The target is a bacterial quercetin 2,3-dioxygenase C-terminal cupin domain-containing protein.

Target sequence: MRLLGSRDGRDGSISIHQDVNLYTAVLQEGETVSHALADKRVAWLQVVRGAVHLNDQMLTAGDGAAIAQESQITLQGASNDSEVLLFNMAA

Starting nanobody binder, numbered sequentially along the chain: QVQLVESGGGLVQPGGSLRLSCAASGFTFSTALLNWYRQVPGQGLEWVTSIYHQFEAYYADSVKGRFTVSRDNPKSTVSLQMNSLKPEDTGVYYCMAFDASGGGEEHWGQGTQVTVSS

Backbone model:
């Protein structure tokens, strides 16, 4: 996943001045990425286009998911050029 | 009690504009992820835009360049300026807040109807 925004603007991201890390990914069908979710953080996953499996649940464009109390987020593309945004936020 | 209340919907001709507003209460607004979704007739719920703080906004491809989201943290409001409206923009528009400070809660408004028709 690519970091788009963060509190300190690290890794070429835009500084947001709040405790959030914003990520993007574009996944091909069958392609898997994982994201570590640290203790006391929550995430919102937004499917922008295409479809992904979040763990074993399929999400399609327009769907979103709240993720809490998980140590790892695993995404797999369910169609080509599937795009997501991930907001990793302090709980 | 958490509330999100949308307003500003209505009937408008193609090419026209509307400004939606969402008034929020009962949670920490300034650190929430604010979103607009729409229910288009005959389709599922469609993501329109997300904004975190007043700095970064993200848009669905179908609305880029026509819609602008903004938020006013002191007033606990999020707004959606919709320009160059098309018949396919017709639907019920919902504001949603993802409230991280409560362990990741979604709060949804009741929706406001937008109808784009000649």

All structures and binding outcomes below were computed, and none was measured experimentally.

## Mutant 1: Leu33Gly, Ser50Thr

In the starting binder, the first incumbent, Leu33 of CDR1 lay against the target's Trp44, Phe87 and Met89, while Ser50 of CDR2 grazed Phe87. With Leu33Gly and Ser50Thr, predicted affinity fell sharply. The binder could not be placed reliably. Glycine probably left a hydrophobic space unfilled, although the two mutations were not separated.

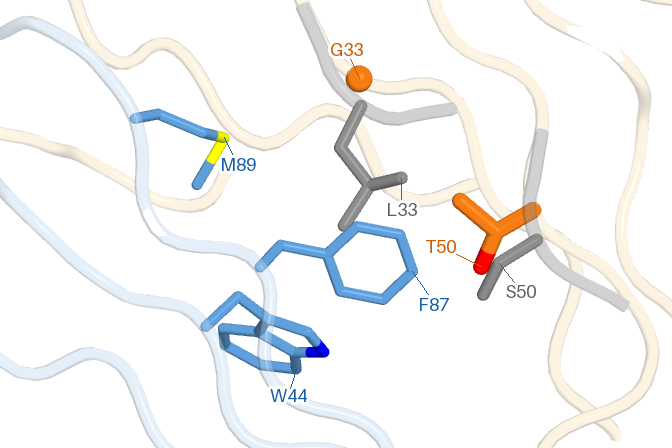
Leu33Gly and Ser50Thr by target Trp44, Phe87 and Met89, with old side chains gray, new ones orange and target residues blue. Throughout, dashed lines are the polar contacts of just the one model drawn; the description keeps to bonds found in a majority of the models.

## Mutant 2: Leu33Asp, Phe98Ile

Leu33Asp was paired with Phe98Ile in CDR3, where the phenylalanine had covered the target's Val42, Ala43, Trp44, Ala66 and Met89. The modelled interaction became much weaker. No dependable pose emerged. A charge among nonpolar residues and the loss of a broad ring were both plausible causes.

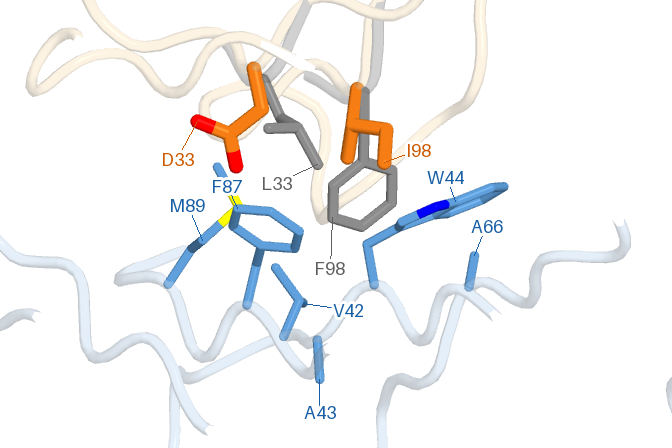
Phe98Ile and Leu33Asp laid onto the incumbent's pose, near target Val42, Trp44, Phe87 and Met89.

## Mutant 3: Phe98Trp, Gly104Ala

Phe98Trp enlarged the binder's ring on that same patch, and Gly104Ala added a methyl group to a CDR3 residue that skimmed target Val42. Predicted binding was greatly reduced. The pose was uncertain, and either addition might have crowded the loop.

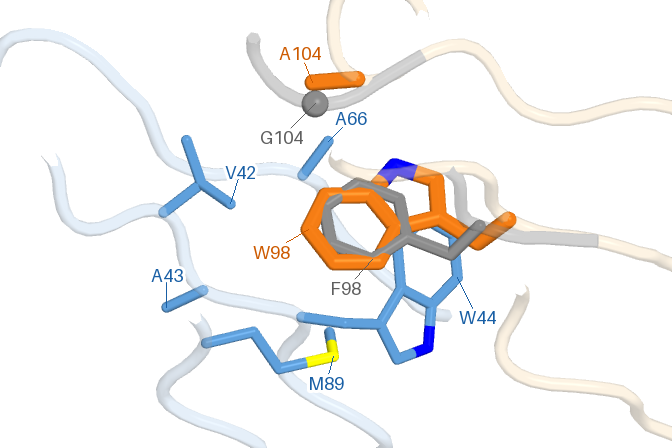
Phe98Trp and Gly104Ala with target Val42, Ala43, Trp44, Ala66 and Met89.

## Mutant 4: Phe98Trp

Phe98Trp alone altered the binder's contact with the patch around target Trp44. Predicted affinity fell, though less steeply than in mutant 3. The placement remained unreliable, suggesting that the larger indole fitted poorly and that Gly104Ala had added to the penalty.

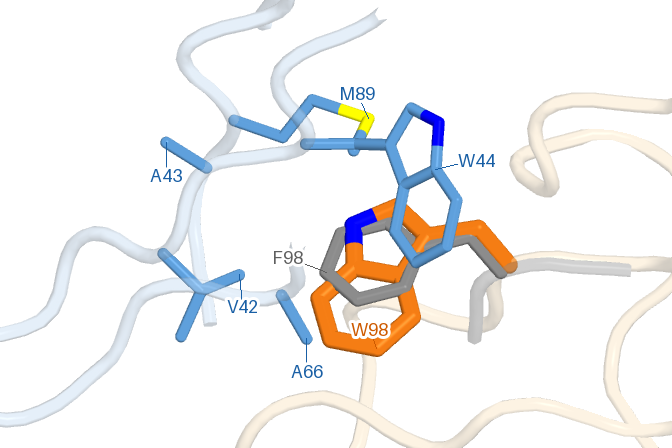
Phe98Trp with target Val42, Ala43, Trp44, Ala66 and Met89.

## Mutant 5: Ser50Lys

Ser50Lys put a long, positive side chain in place of the binder's small serine at the edge of target Phe87. The modelled interaction weakened greatly. No trustworthy arrangement was found, perhaps because this largely nonpolar spot accommodated neither the length nor the charge.

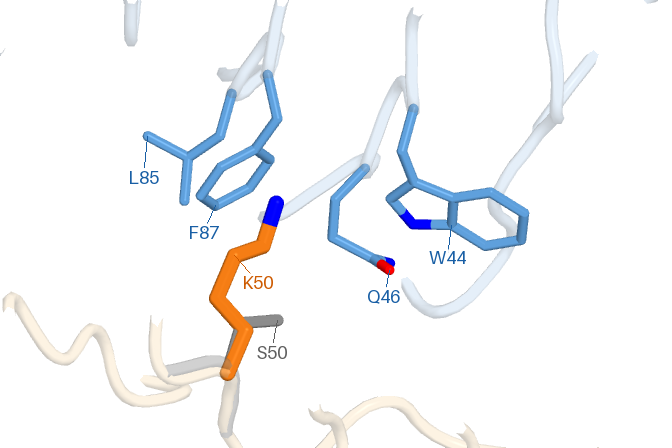
Ser50Lys laid onto the incumbent's pose, near target Trp44, Gln46, Leu85 and Phe87.

## Mutant 6: Leu33Phe

Leu33Phe introduced a ring where the binder's leucine met target Trp44, Phe87 and Met89. Predicted binding was reduced. The pose was unresolved. Since phenylalanine is also hydrophobic, its size or flat shape was the likely obstacle.

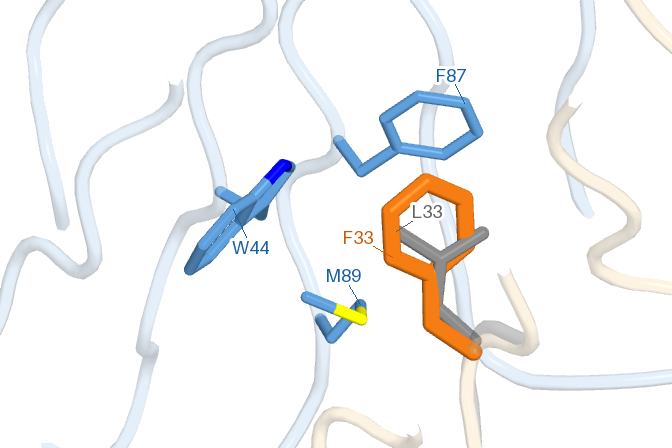
Leu33Phe beside target Trp44, Phe87 and Met89.

## Mutant 7: Leu33Asn

Leu33Asn offered the same three target residues a polar side chain of roughly leucine's shape. A large fall in predicted affinity followed. The binder had no well-defined position, plausibly because the amide gave up water without finding good hydrogen-bond partners.

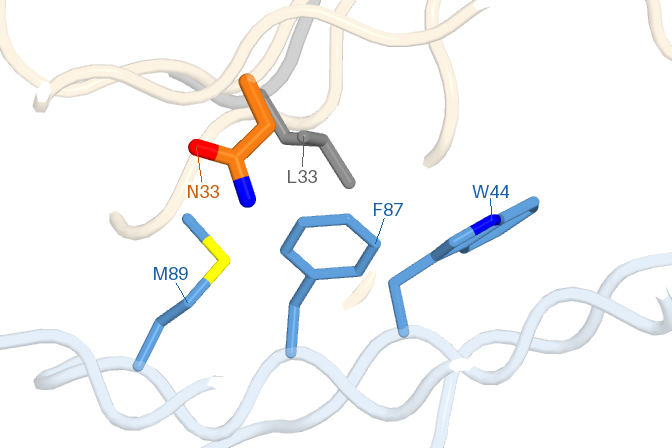
Leu33Asn laid onto the incumbent's pose, near target Trp44, Phe87 and Met89.

## Mutant 8: Ala100Ile

Ala100Ile enlarged a CDR3 residue that rested on target Met89. The modelled interaction got weaker. The complex could not be modelled with confidence; the branched side chain may have needed more room than the methyl group had occupied.

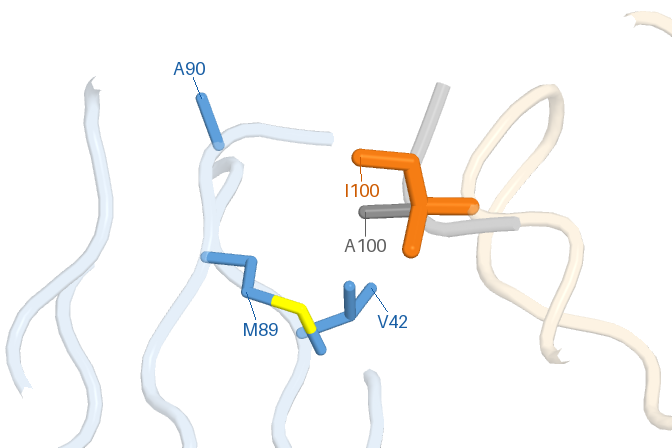
Ala100Ile beside target Val42, Met89 and Ala90.

## Mutant 9: Gly104Phe

Gly104Phe added a ring to CDR3 where glycine had only brushed target Val42. Predicted affinity declined. The ring reached the target's Val42 and Ala68, but binder Phe98 lost Val42 and Ala43, and the salt bridge from binder Asp61 to target Arg49 disappeared. The new contact apparently came at the expense of established ones.

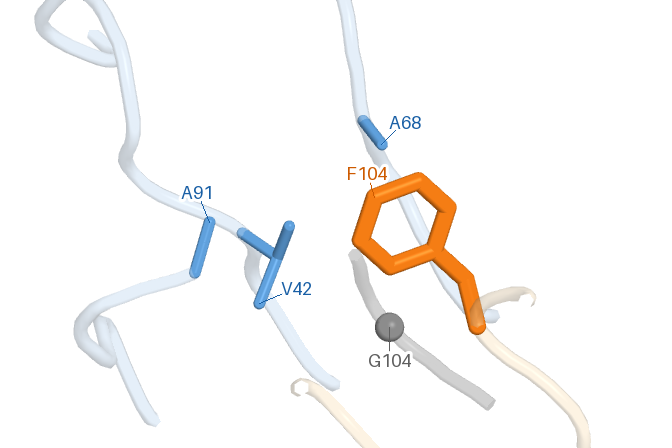
Gly104Phe with target Val42, Ala68 and Ala91.

## Mutant 10: Leu33Val, Glu56Gln

Leu33Val shortened the side chain facing target Trp44, Phe87 and Met89, and Glu56Gln neutralized a CDR2 residue in slight contact with target Ile14. Predicted binding was reduced. Binder Val33 kept Phe87 and Met89 but no longer reached Trp44, while Gln56 still grazed Ile14. The shorter reach was a likely cause, though an effect of the lost charge could not be excluded.

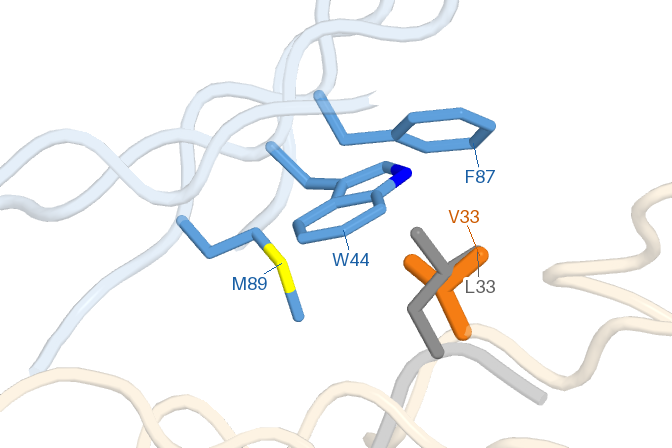
Leu33Val beside target Trp44, Phe87 and Met89.

## Mutant 11: Tyr58Lys

Tyr58Lys replaced a CDR2 ring that lay on the target's Leu22 and Leu85. The modelled interaction weakened. The lysine made no lasting target contact, and binder Phe98 lost target Ala43. A flexible, charged chain was presumably a poor cover for the two leucines.

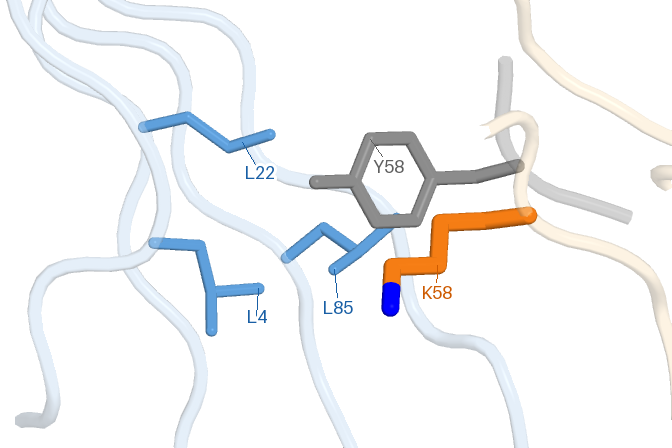
Tyr58Lys near target Leu4, Leu22 and Leu85.

## Mutant 12: Leu33Gln, Tyr52Phe

Leu33Gln made the residue facing target Trp44 polar, and Tyr52Phe removed the hydroxyl from a CDR2 ring touching target Gln18, Val20 and Met89. Predicted affinity fell. Binder Gln33 only skimmed leucine's three partners, while Phe52 exchanged Met89 for Phe87.

Hydrogen bonds formed from the binder's Thr31 backbone to target Gln18, from Tyr37 to target Trp44, and from Glu56 to the target's His17 backbone. However, binder His53 lost Gln18, and the Asp61 salt bridge broke. The added bonds seemingly could not offset these losses and the looser packing.

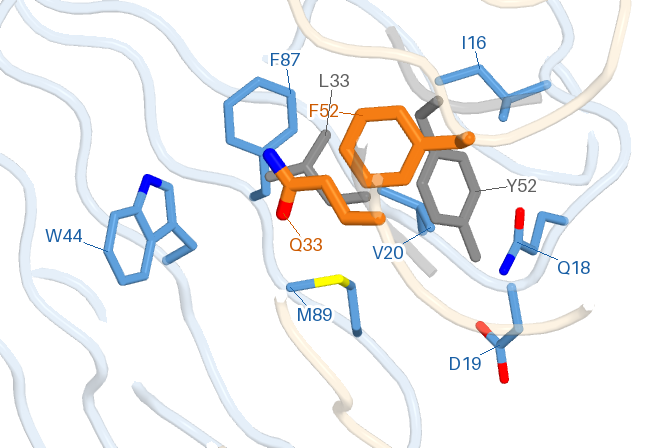
Tyr52Phe and Leu33Gln with target Gln18, Val20, Trp44, Phe87 and Met89.

## Mutant 13: Ser50Glu, Phe98Val

Ser50Glu placed a negative charge where the binder grazed target Phe87, and Phe98Val shrank the side chain spanning the patch around target Trp44. Predicted binding was severely reduced. No credible pose was obtained. Charge burial, lost nonpolar coverage or both could have been responsible.

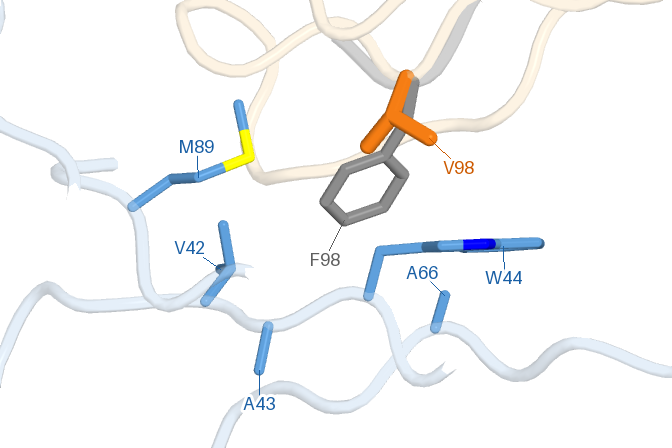
Phe98Val laid onto the incumbent's pose, near target Val42, Ala43, Trp44, Ala66 and Met89.

## Mutant 14: Tyr52Met, His53Glu

Tyr52Met and His53Glu altered neighbours in CDR2. The tyrosine had contacted the target's Gln18, Val20 and Met89, and the histidine its Ile16 and Gln18. Predicted affinity rose, and this mutant became the incumbent.

Binder Met52 settled against Ile16, Val20 and Phe87. Glu53 lay along Ile16 and His17 and hydrogen-bonded to the target backbone at His17 and Gln18. Flexible methionine may have fitted the nonpolar surface better, while a carboxylate suits exposed backbone amides. Neither mutation could be credited alone.

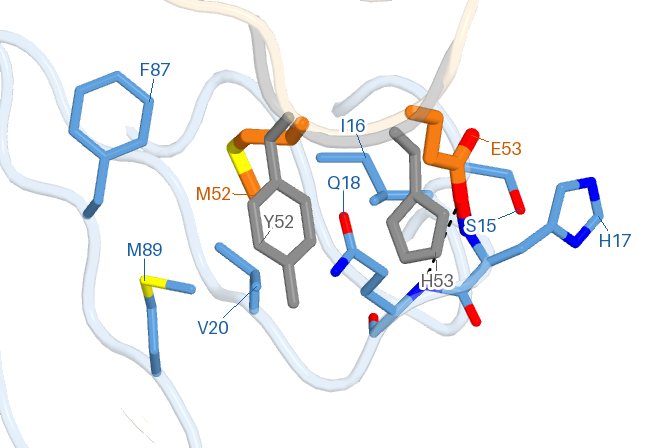
Tyr52Met and His53Glu with target Ile16, His17, Gln18, Val20, Phe87 and Met89.

## Mutant 15: Gln54Gly

Gln54Gly removed a CDR2 side chain that had no persistent target contact. The modelled interaction grew stronger, making this the incumbent, with Tyr52Met and His53Glu retained.

Gly54 itself only brushed target Ile16, but its neighbours rearranged. Binder Phe55 gained the target's Gly5 and Ile16. Glu53 came to rest on Gln18, giving up Ile16 and His17, including the hydrogen bond to the latter's backbone. Glycine's conformational freedom probably let the loop seat Phe55 more fully.

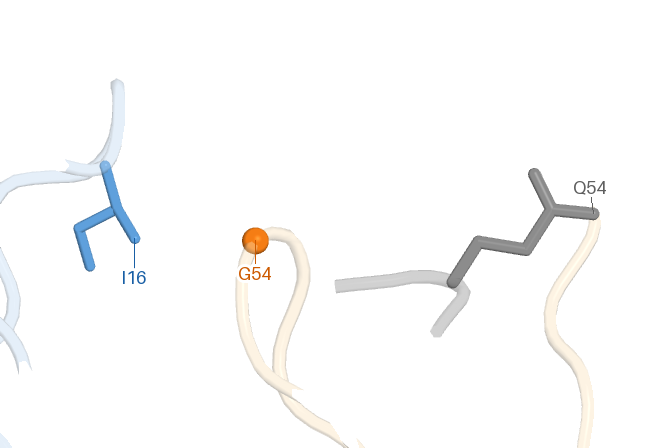
Gln54Gly near target Ile16, with the old binder laid onto the new pose.

## Mutant 16: Leu33Tyr, Met52Ile

Leu33Tyr and Met52Ile changed two binder residues that now shared the target's Phe87 and Met89; the leucine also touched Trp44, and the methionine Val20. Predicted affinity dropped steeply. The binding geometry was uncertain. Tyrosine may have been too bulky, as phenylalanine had seemed, and branched isoleucine may have fitted less readily than methionine.

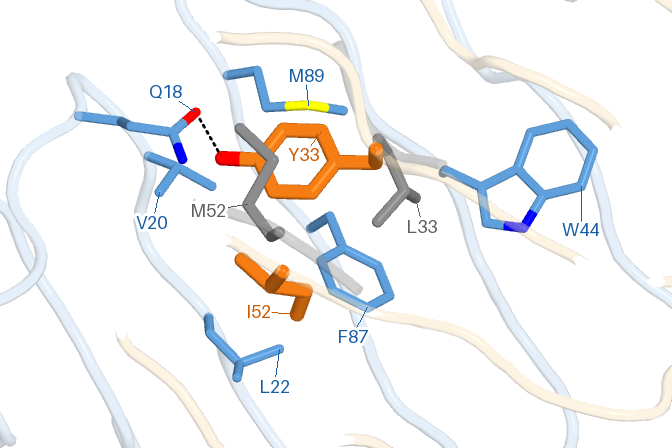
Leu33Tyr and Met52Ile with target Val20, Trp44, Phe87 and Met89.

## Mutant 17: Tyr58Trp, Phe98Leu

Tyr58Trp enlarged the binder's ring on target Leu4, Leu22 and Leu85, while Phe98Leu removed the ring beside target Trp44. The modelled interaction became far weaker. No reliable placement resulted. This agreed with a preference for phenylalanine at 98, although the tryptophan may also have contributed.

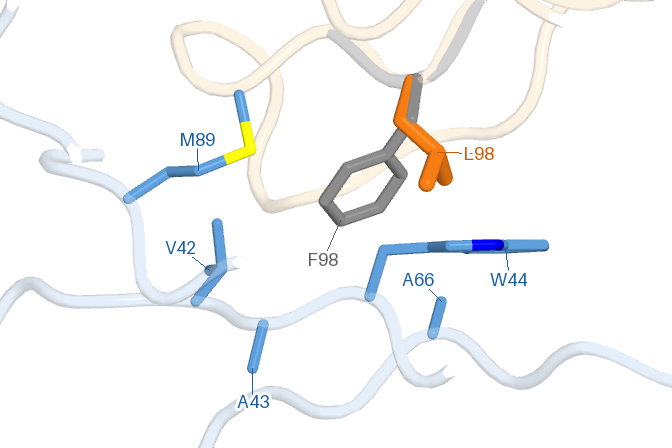
Phe98Leu laid onto the incumbent's pose, near target Val42, Ala43, Trp44, Ala66 and Met89.

## Mutant 18: Ser30Ile, Glu106Asn

Ser30Ile changed a CDR1 residue that grazed target Gln18, and Glu106Asn a CDR3 residue lying on target Trp44. Predicted binding was reduced. Binder Asn106 kept Trp44, and the backbones of Ile30 and Glu53 hydrogen-bonded to Gln18, but Leu33 lost target Met89. That loss may have mattered, though the contacts did not show which mutation caused it.

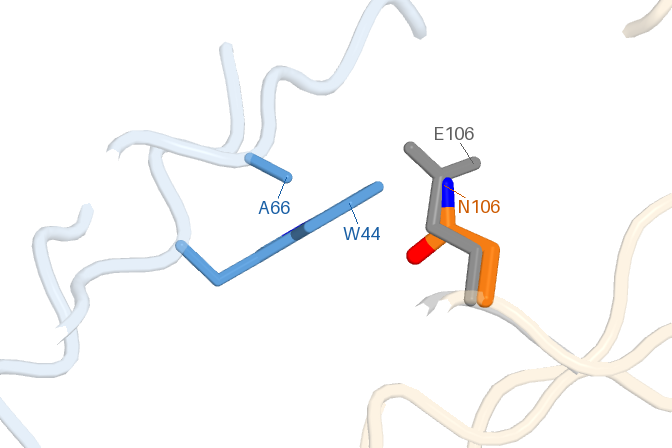
Glu106Asn beside target Trp44 and Ala66.

## Mutant 19: Tyr58Phe

Tyr58Phe removed the hydroxyl from the binder's ring on target Leu4, Leu22 and Leu85. Predicted binding was essentially unchanged, and the incumbent was kept. Phe58 retained Leu22 and Leu85 and traded Leu4 for Phe87, while the binder's Glu53 backbone gained a hydrogen bond to target Gln18. The ring appeared to matter more than its hydroxyl.

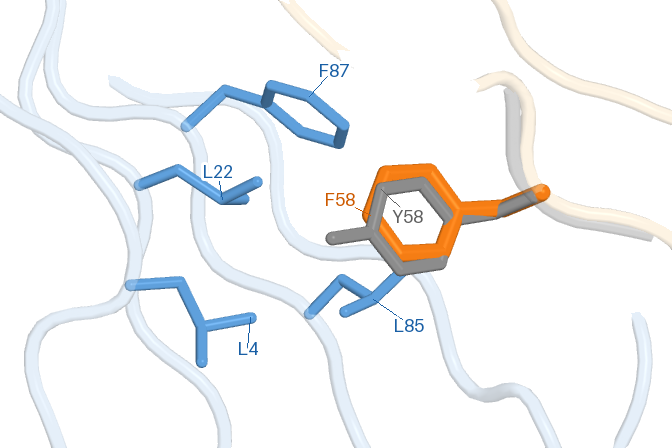
Tyr58Phe with target Leu4, Leu22, Leu85 and Phe87.

## Final design and target preferences

The best design was mutant 15, carrying Tyr52Met, His53Glu and Gln54Gly. Its predicted binding was greatly improved over the start, and its interface was modelled with moderate confidence.

Final sequence: QVQLVESGGGLVQPGGSLRLSCAASGFTFSTALLNWYRQVPGQGLEWVTSIMEGFEAYYADSVKGRFTVSRDNPKSTVSLQMNSLKPEDTGVYYCMAFDASGGGEEHWGQGTQVTVSS

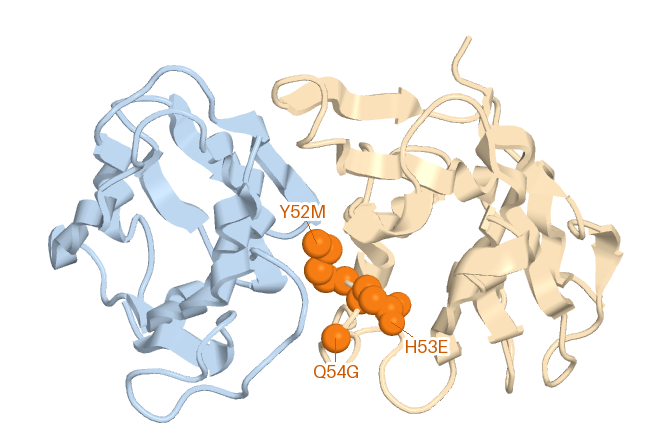
The final complex, with the target pale blue, the binder pale orange and side chains that differ from the start as orange spheres.

The predictions favored closely fitted hydrophobic side chains on the target's strands. Binder Leu33 and Phe98 carried the patch around target Trp44 and Met89, and every mutant altering either had lower predicted affinity, although many contained a second mutation. Small residues were preferred nearby, at binder positions 50, 100 and 104. Position 58 suited tyrosine or phenylalanine over target Leu22 and Leu85.

The gains came from CDR2. The favored combination was flexible Met52 on target Val20, Phe87 and Met89, Glu53 beside target Gln18, and Gly54, which apparently helped Phe55 cover target Gly5, Ile16, Val20 and Leu22.

Other binder contacts were present but never tested by mutation. Tyr37 hydrogen-bonded to target Gln46, Trp47 lay on Gln46, Val48 and Gly62, and Met96 met Trp44. Asp61 formed a salt bridge with target Arg49, which also had the binder's like-charged Lys64 nearby.

The predictions argued against charged or polar replacements in the hydrophobic core, larger rings at 33 or 98, and smaller side chains that left the core uncovered. They also disfavored new peripheral contacts gained at the cost of existing packing.